# Fitting a two-helix minibinder to a PH domain-containing protein

A surface rich in glycine, alanine and oily side chains offers few polar groups to hold a partner in register. A binder has to match its shape while accommodating the charged and hydrogen-bonding residues around it. This site on a PH domain-containing protein from Rhodobacterales posed that problem for a 69-residue minibinder.

Target sequence: MAETDLKPDRSAYVRAHAWMAVIGMGGAMAVLWAVDSPHIWTGAAGGLAAIALRGWYMASEELAVVWTLTDTALTGPAERNIPLTQIKTTRAMGSYVQVITRTGDKHLIKYQADPAATLHAIERAKA

Starting binder: MDEEYLKKVKKFLELQAIVAAIPIYIIKEEKKEKKEEGEDEEEEEEVEEEIEIILKLFIIFLYFQLLLL

In silico complex, binder last:
């Protein structure tokens, strides 16, 4: 039985949350600046704190999500089983790999250390 | 839906609400200090409007975070 586990990577997890923090801080600062608020830095601090909390608190759940690639299917959490023949499109999105089925369902394999390698592994199994 | 996952998401939301309270508290403490200096009621309305904007920003940001779960 040939199985390859597509494990989430801790470094990719940290980088994704760093980007979320930049977007949240930048967005909050831009809005507060646009309305002439004297509390622009309070918004930035709030945004950073929120993402730091998210990253720390949700790590045990997010880093435990493992998709398994076999010769016939891509299996994931919540009893998801995607036959390789049903995979229409596979593409890399940052540290994620998106799998779109022929029925239009979209699935994300998150926080991959090498999304291109994950993408190629799925395409080779599919061929 | 995993019941343990739902409990974790609920706790996450409670913790996020605590984080949101910090900037509101800071703004209210600044208003208290200005009132001791004899500031007008007109600045009170501006502070309340600013608090509403910050609350809306945090709610939108929280919704964004939930979409990424």
């Amino acid at each position: 039985m040939a199985e390859t586990d597509l494990k989430p990577d801790r470094s990719a997890y940290v980088r994704a949350h760093a980007w979320m923090a930049v977007i949240g801080m930048g967005g909050a600062m831009a809005v507060l600046w646009a309305v002439d608020s004297p509390h622009i830095w309070t918004g930035a601090a709030g945004g950073l704190a929120a993402i730091a909390l998210r990253g720390w608190y949700m790590a045990s759940e997010e880093l435990a999500v493992v998709w398994t690639l076999t010769d016939t299917a891509l299996t994931g959490p919540a009893e998801r089983n995607i036959p390789l023949t049903q995979i229409k499109t596979t593409r890399a999105m940052g540290s994620y790999v998106q799998v779109i089925t022929r029925t239009g369902d979209k699935h994300l394999i998150k926080y991959q250390a090498d999304p291109a390698a994950t993408l190629h592994a799925i395409e080779r199994a599919k061929a | 839906m995993d019941e343990e996952y739902l409990k974790k998401v609920k706790k996450f939301l409670e913790l996020q609400a605590i984080v949101a309270a910090i900037p509101i508290y800071i703004i209210k403490e600044e208003k208290k200090e200005k009132k001791e200096e004899g500031e007008d009621e007109e600045e009170e309305e501006e502070v309340e409007e600013e608090i509403e904007i910050i609350l809306k920003l945090f709610i939108i940001f929280l919704y964004f975070q939930l979409l990424l779960l």

All structures were generated by a model, and the effects on binding were predicted from them rather than measured. Each round edited the best design so far, called the parent sequence.

At the start, the binder's first helix ran from target Y57 past A50 to H39. Its second helix returned across target V31, G24 and I51, ending beside target R54.

## Round 1: E4S/F12L

Variant E4S/F12L showed essentially no change in predicted affinity. In the first helix, binder F12 had rested against target R54, Y57 and M58. Leucine kept those partners and added target L53, suggesting that an aromatic ring was dispensable. Binder position 4 had no lasting contact with either side chain. Elsewhere, some hydrogen bonds formed while others broke. The parent sequence was kept.

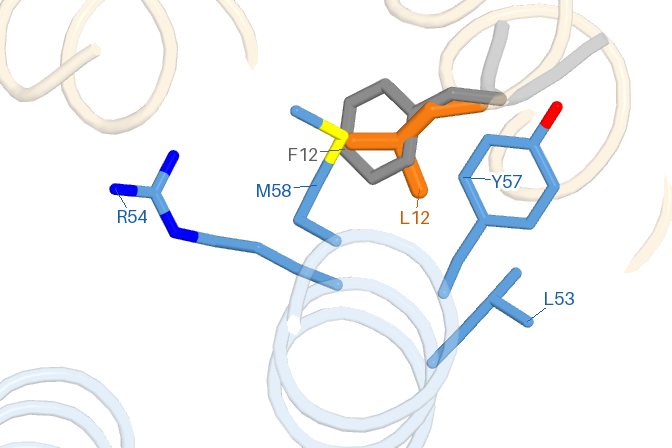
F12L beside target L53, R54, Y57 and M58, with the old side chain gray, the new one orange and target residues blue. Each close-up shows one of several predicted models, with close polar atoms joined by dashes; the description keeps to bonds found in a majority of the models.

## Round 2: K8I/L69W

K8I/L69W was predicted to make the binder inferior to the parent sequence. Binder K8 had hydrogen-bonded to target Y57 and S60 and lain against M58 and E61, while the binder's terminal L69 touched target R54 and M58. The variant could not be placed reliably and was dropped. Isoleucine lacks lysine's reach and amino group, and tryptophan is bulky, so either edit could have been responsible.

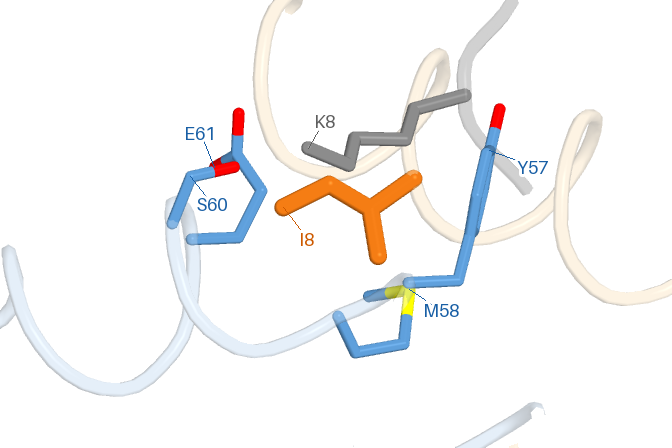
K8I, overlaid on the parent's pose, near target Y57, M58, S60 and E61.

## Round 3: L15I/E50T

All told, the L15I/E50T variant was expected to bind more weakly. Binder L15 had sat against target L53 and Y57, and binder E50, in the second helix, had hydrogen-bonded to target S37 and H39. No trustworthy arrangement emerged for the variant. Threonine may have been too short to reach that loop, or isoleucine's branching near the backbone may have spoiled the fit. Neither edit was kept.

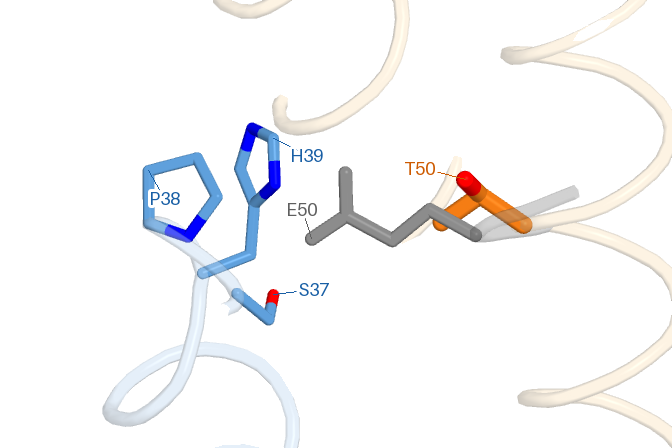
E50T, overlaid on the parent's pose, near target S37, P38 and H39.

## Round 4: K35L/L68F

K35L/L68F left modelled binding about the same. Binder position 35 had no persistent contact before or after. Near the end of the second helix, F68 lost leucine's contact with target M20 but preserved the hydrogen bonds to target R54 and K110. Those came from the binder's backbone, which may explain the tolerance for another side chain. The parent sequence stood.

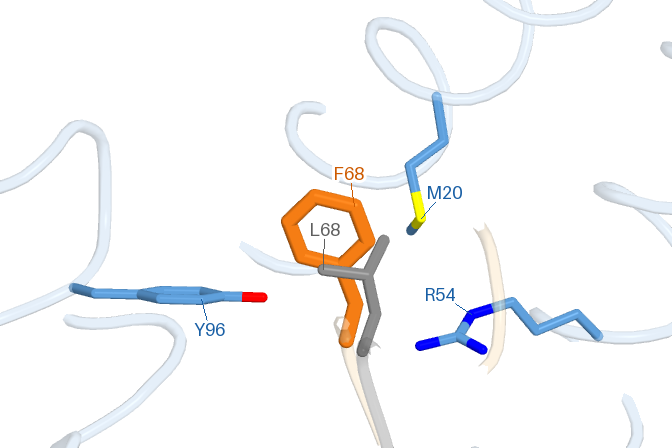
L68F with target M20, R54 and Y96.

## Round 5: F12W/Q16L

F12W/Q16L was forecast to come out behind the parent sequence. Binder Q16 had touched target A50 and L53 and hydrogen-bonded to the backbone of A50, a bond that leucine's side chain cannot make. Tryptophan at binder position 12 might also have crowded target R54, Y57 and M58. The variant's placement was too uncertain to check either idea, and it was set aside.

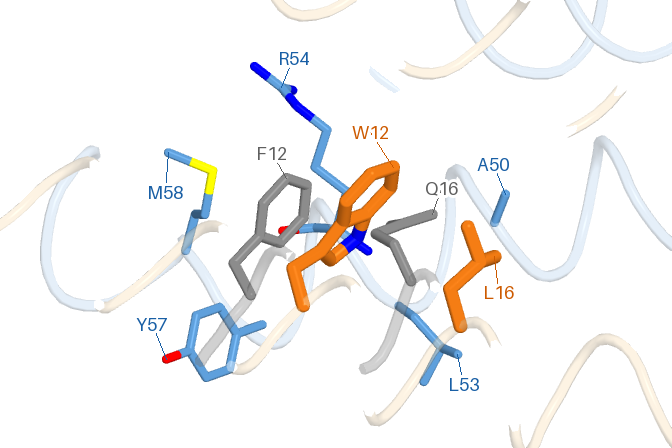
F12W/Q16L with target A50, L53, R54, Y57 and M58.

## Round 6: F12L/A20P

Variant F12L/A20P showed a loss in predicted affinity. It had no dependable bound structure and was discarded. Because F12L had been tolerated in round 1, suspicion fell on A20P. Binder A20 made no stable target contact, but it lay within the first helix, where proline would remove a backbone hydrogen bond and could introduce a kink.

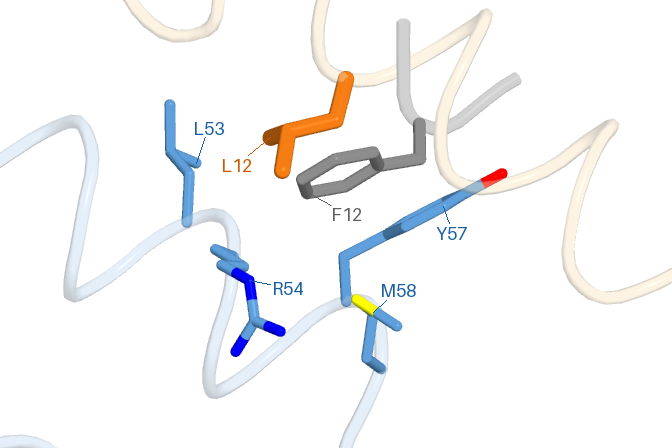
F12L with target L53, R54, Y57 and M58.

## Round 7: K8I/E30Y

In terms of computed binding, K8I/E30Y made the design inferior to the parent sequence. Binder E30 had hydrogen-bonded to target H39, and binder K8 to target Y57 and S60, so polar contacts toward both ends of the first helix were at stake. The variant's position remained unresolved, and it was dropped. A second setback involving K8I suggested that the lysine mattered, although neither round isolated it.

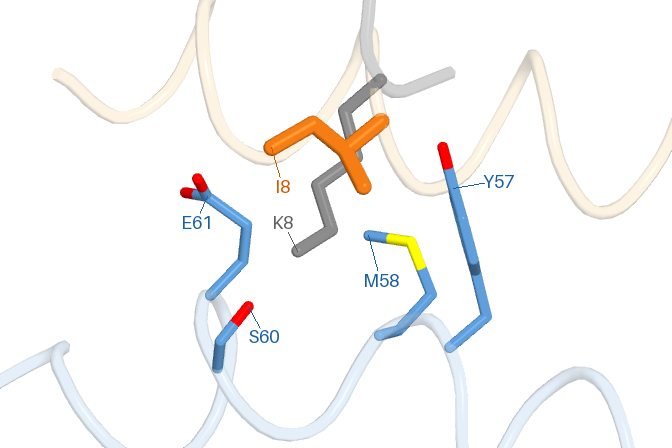
K8I, superimposed on the parent's pose, beside target Y57, M58, S60 and E61.

## Round 8: F12D/Q65N

Overall, the F12D/Q65N variant was predicted to bind more weakly. Aspartate put a small, charged group where binder F12 had covered target R54, Y57 and M58, and burying a charge is usually costly. Asparagine shortened binder Q65, which had reached target I51 and R54. Without a credible model of the complex, both explanations remained inferences. The parent sequence was retained.

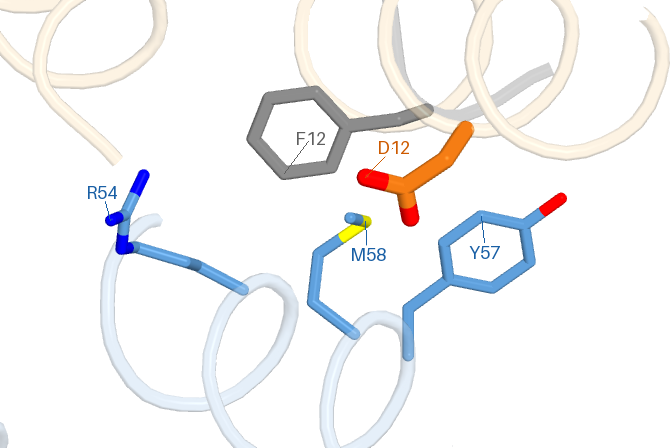
F12D, overlaid on the parent's pose, near target R54, Y57 and M58.

## Round 9: M1Q/L55T

M1Q/L55T made predicted binding stronger. Both edits replaced hydrophobic binder residues with polar ones, at the N terminus and in the second helix. Neither position engaged the target consistently before or after, so the contacts did not explain the gain. Both edits entered the parent sequence.

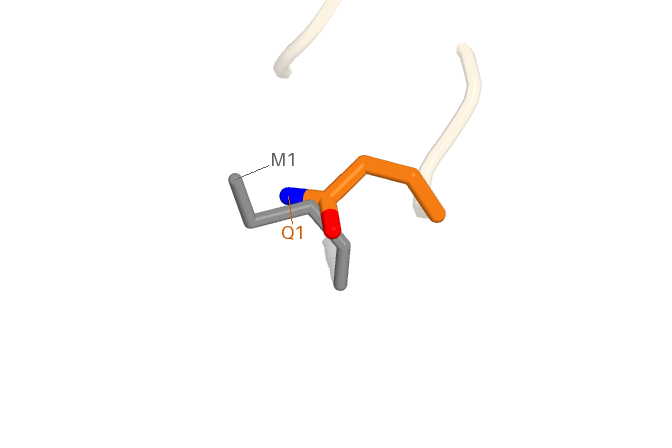
M1Q, with no target residue close enough to be drawn.

## Round 10: F12L/E33K

F12L/E33K was expected to come out ahead of the parent sequence. Binder L12 again added target L53 to phenylalanine's partners, while position 33 made no lasting contact. As in round 1, binder Y5 gained a hydrogen bond to target E62, and binder Q65 gained one to target R54. Some packing was lost, including that of binder Q16 against target L53.

Since F12L had earlier been neutral alongside E4S, the gain may have depended on its companion edit or the updated background. Both edits were carried forward.

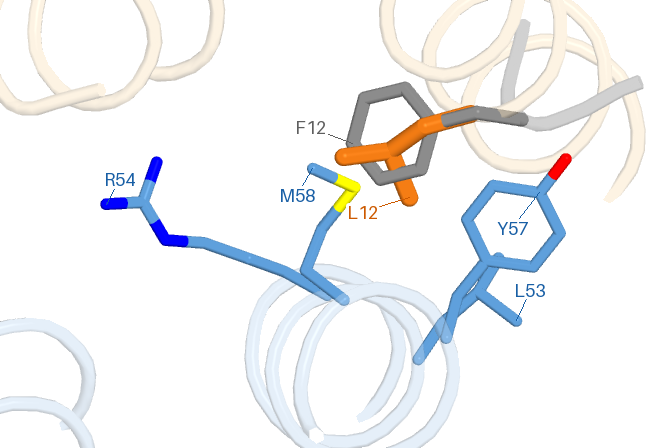
F12L among target L53, R54, Y57 and M58.

## Round 11: K35L/L67A

Variant K35L/L67A showed no appreciable change in computed affinity. Neither binder position, one in each helix, held a steady contact before or after. Elsewhere, binder F64 picked up target I23 while binder E50 lost target P38, shifts that may have offset each other. The parent sequence stayed as it was.

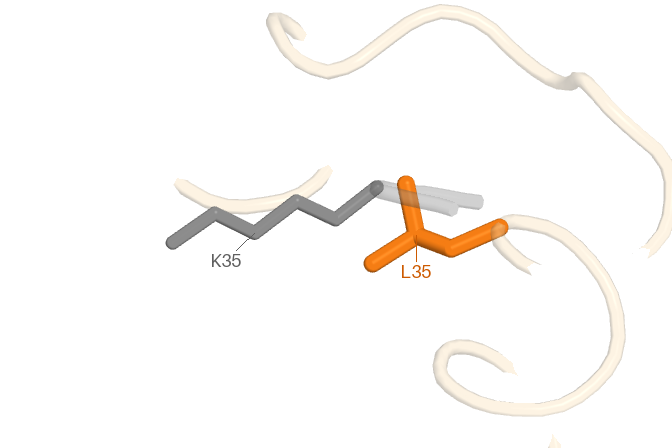
K35L, with no target residue near enough to appear.

## Round 12: I27V/K31Y/L68F

I27V/K31Y/L68F was predicted to make the binder superior to the parent sequence. Binder V27 kept isoleucine's contact with target H39, and Y31 now leaned on that histidine, where lysine had made no stable contact. Binder F68, like the leucine in this parent, touched target M20 and made backbone hydrogen bonds to target R54 and Y96. Binder F64 also reached M20, while binder E50 lost packing against target P38 and H39.

An aromatic ring against histidine was a plausible source of the gain, but no edit was isolated. All three were kept.

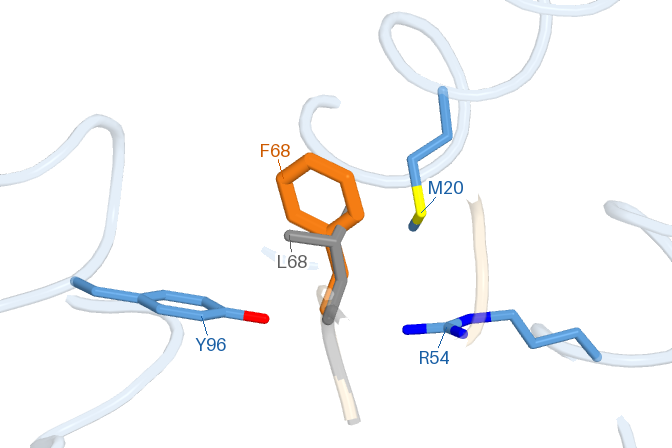
L68F beside target M20, R54 and Y96.

## Round 13: P23I/L57V

On balance, the P23I/L57V variant was modelled as binding more strongly. Binder I23 retained proline's contacts with target W41 and T42, and binder V57 retained leucine's with target A28, V31 and L32. Nearby, binder V27 reached target W41, and binder E50 shifted its packing from target S37 to P38 and H39. Removing a proline may have steadied the first helix, though the smaller residue at 57 could also have contributed. Both edits joined the parent sequence.

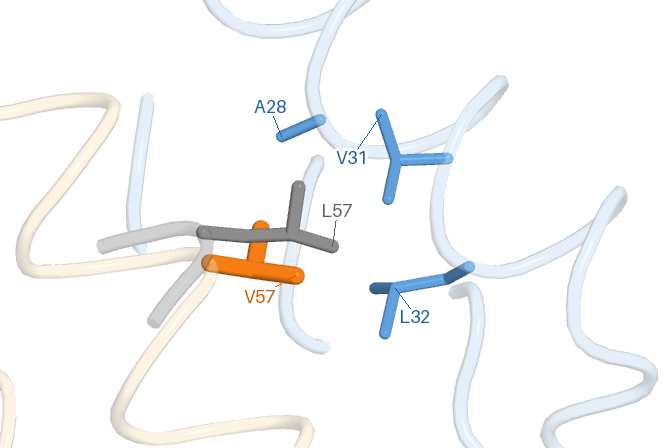
L57V with target A28, V31 and L32.

## Round 14: Q16L/L66E

Q16L/L66E made predicted binding weaker. Binder L16 touched target A50 and L53 but gave up glutamine's hydrogen bond to the A50 backbone. Binder L66 had only grazed target R54, whereas E66 formed a salt bridge with it. Despite other new contacts, binder V57 lost target V31, and binder F64 lost target M20 and I23. The salt bridge apparently could not make up for the lost hydrogen bond and nonpolar packing. Neither edit was kept.

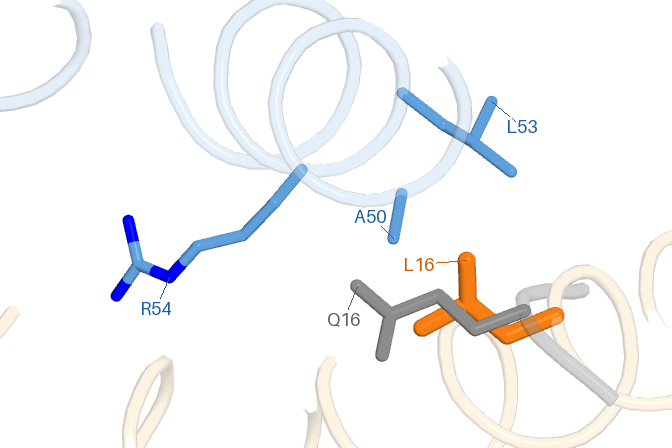
Q16L with target A50, L53 and R54.

## Round 15: I23V/E50D/L69Y

I23V/E50D/L69Y was forecast to fall behind the parent sequence. Binder V23 still met target W41 and T42. Binder D50 kept the hydrogen bonds to target S37 and H39 but no longer lay against H39, and binder F58 lost target A50. Binder Y69 added a hydrogen bond to target R54 and contact with M58, and binder D2 formed a salt bridge with target R80. The shorter side chains may have loosened the fit more than these additions helped. The variant was dropped.

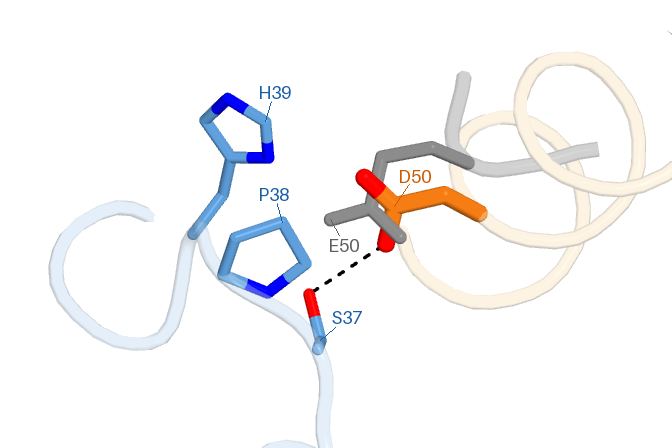
E50D with target S37, P38 and H39.

## Round 16: D2F/Q65R

Variant D2F/Q65R showed a large loss in predicted affinity. Binder D2 had merely brushed target A78, whereas binder Q65 had hydrogen-bonded to target R54 through both backbone and side chain. Placing arginine beside arginine could have caused repulsion and crowding, but the variant could not be positioned reliably, and D2F may have contributed. The parent sequence was retained.

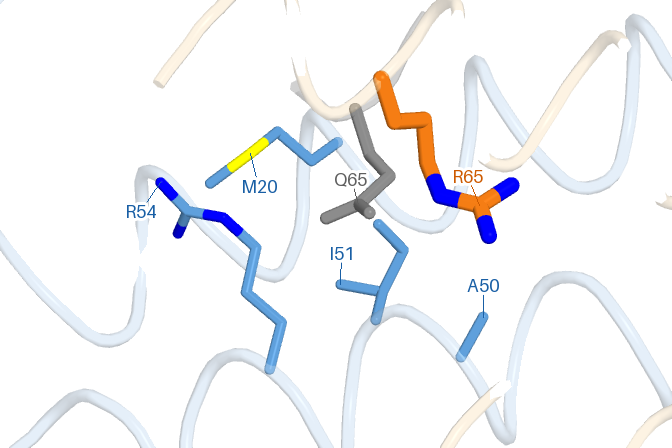
Q65R with target M20, A50, I51 and R54.

## The design with M1Q/F12L/P23I/I27V/K31Y/E33K/L55T/L57V/L68F

The best design came from round 13. It was predicted to bind far better than the starting binder, and its interface was modelled with confidence.

Final sequence: QDEEYLKKVKKLLELQAIVAAIIIYIVKEEYKKKKEEGEDEEEEEEVEEEIEIITKVFIIFLYFQLLFL

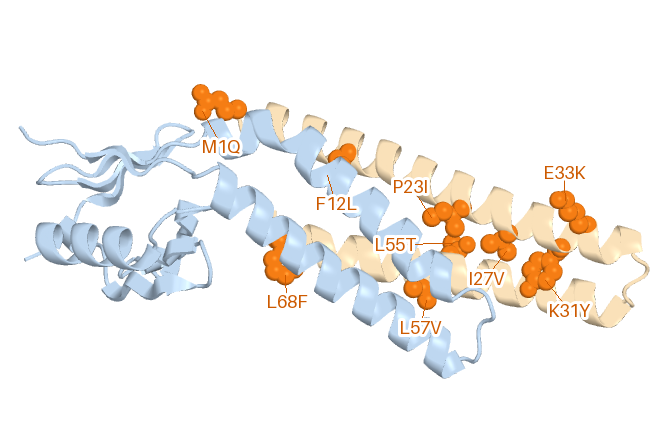
The final complex, with the target pale blue, the binder pale orange and side chains that differ from the start as orange spheres.

## What this target wants from a binder

The predictions favored a nonpolar core. Binder L12 and L15 covered target L53 and Y57, and binder V57 met target A28, V31 and L32. The rings of binder F58 and F61 lay over the small residues around target G46, G47 and A50, while binder F64 and F68 covered target M20. Around target H39, W41 and T42, the favored combination was aliphatic side chains at binder positions 23, 26, 27 and 54, with tyrosine at 31.

They also favored polar side chains long enough to reach their partners: binder Y5 to target E62, binder K8 to target S60, binder Q16 to the backbone of target A50, binder E30 and E50 to target H39, and binder Q65 to target R54.

The cautions all came from combined edits and were therefore tentative. On the binder, the predictions disfavored hydrophobic replacements for K8 or Q16, aspartate or tryptophan at 12, proline at 20, shorter side chains at 50, and asparagine or arginine at 65. They also favored preserving existing packing and hydrogen bonds over adding a salt bridge at their expense.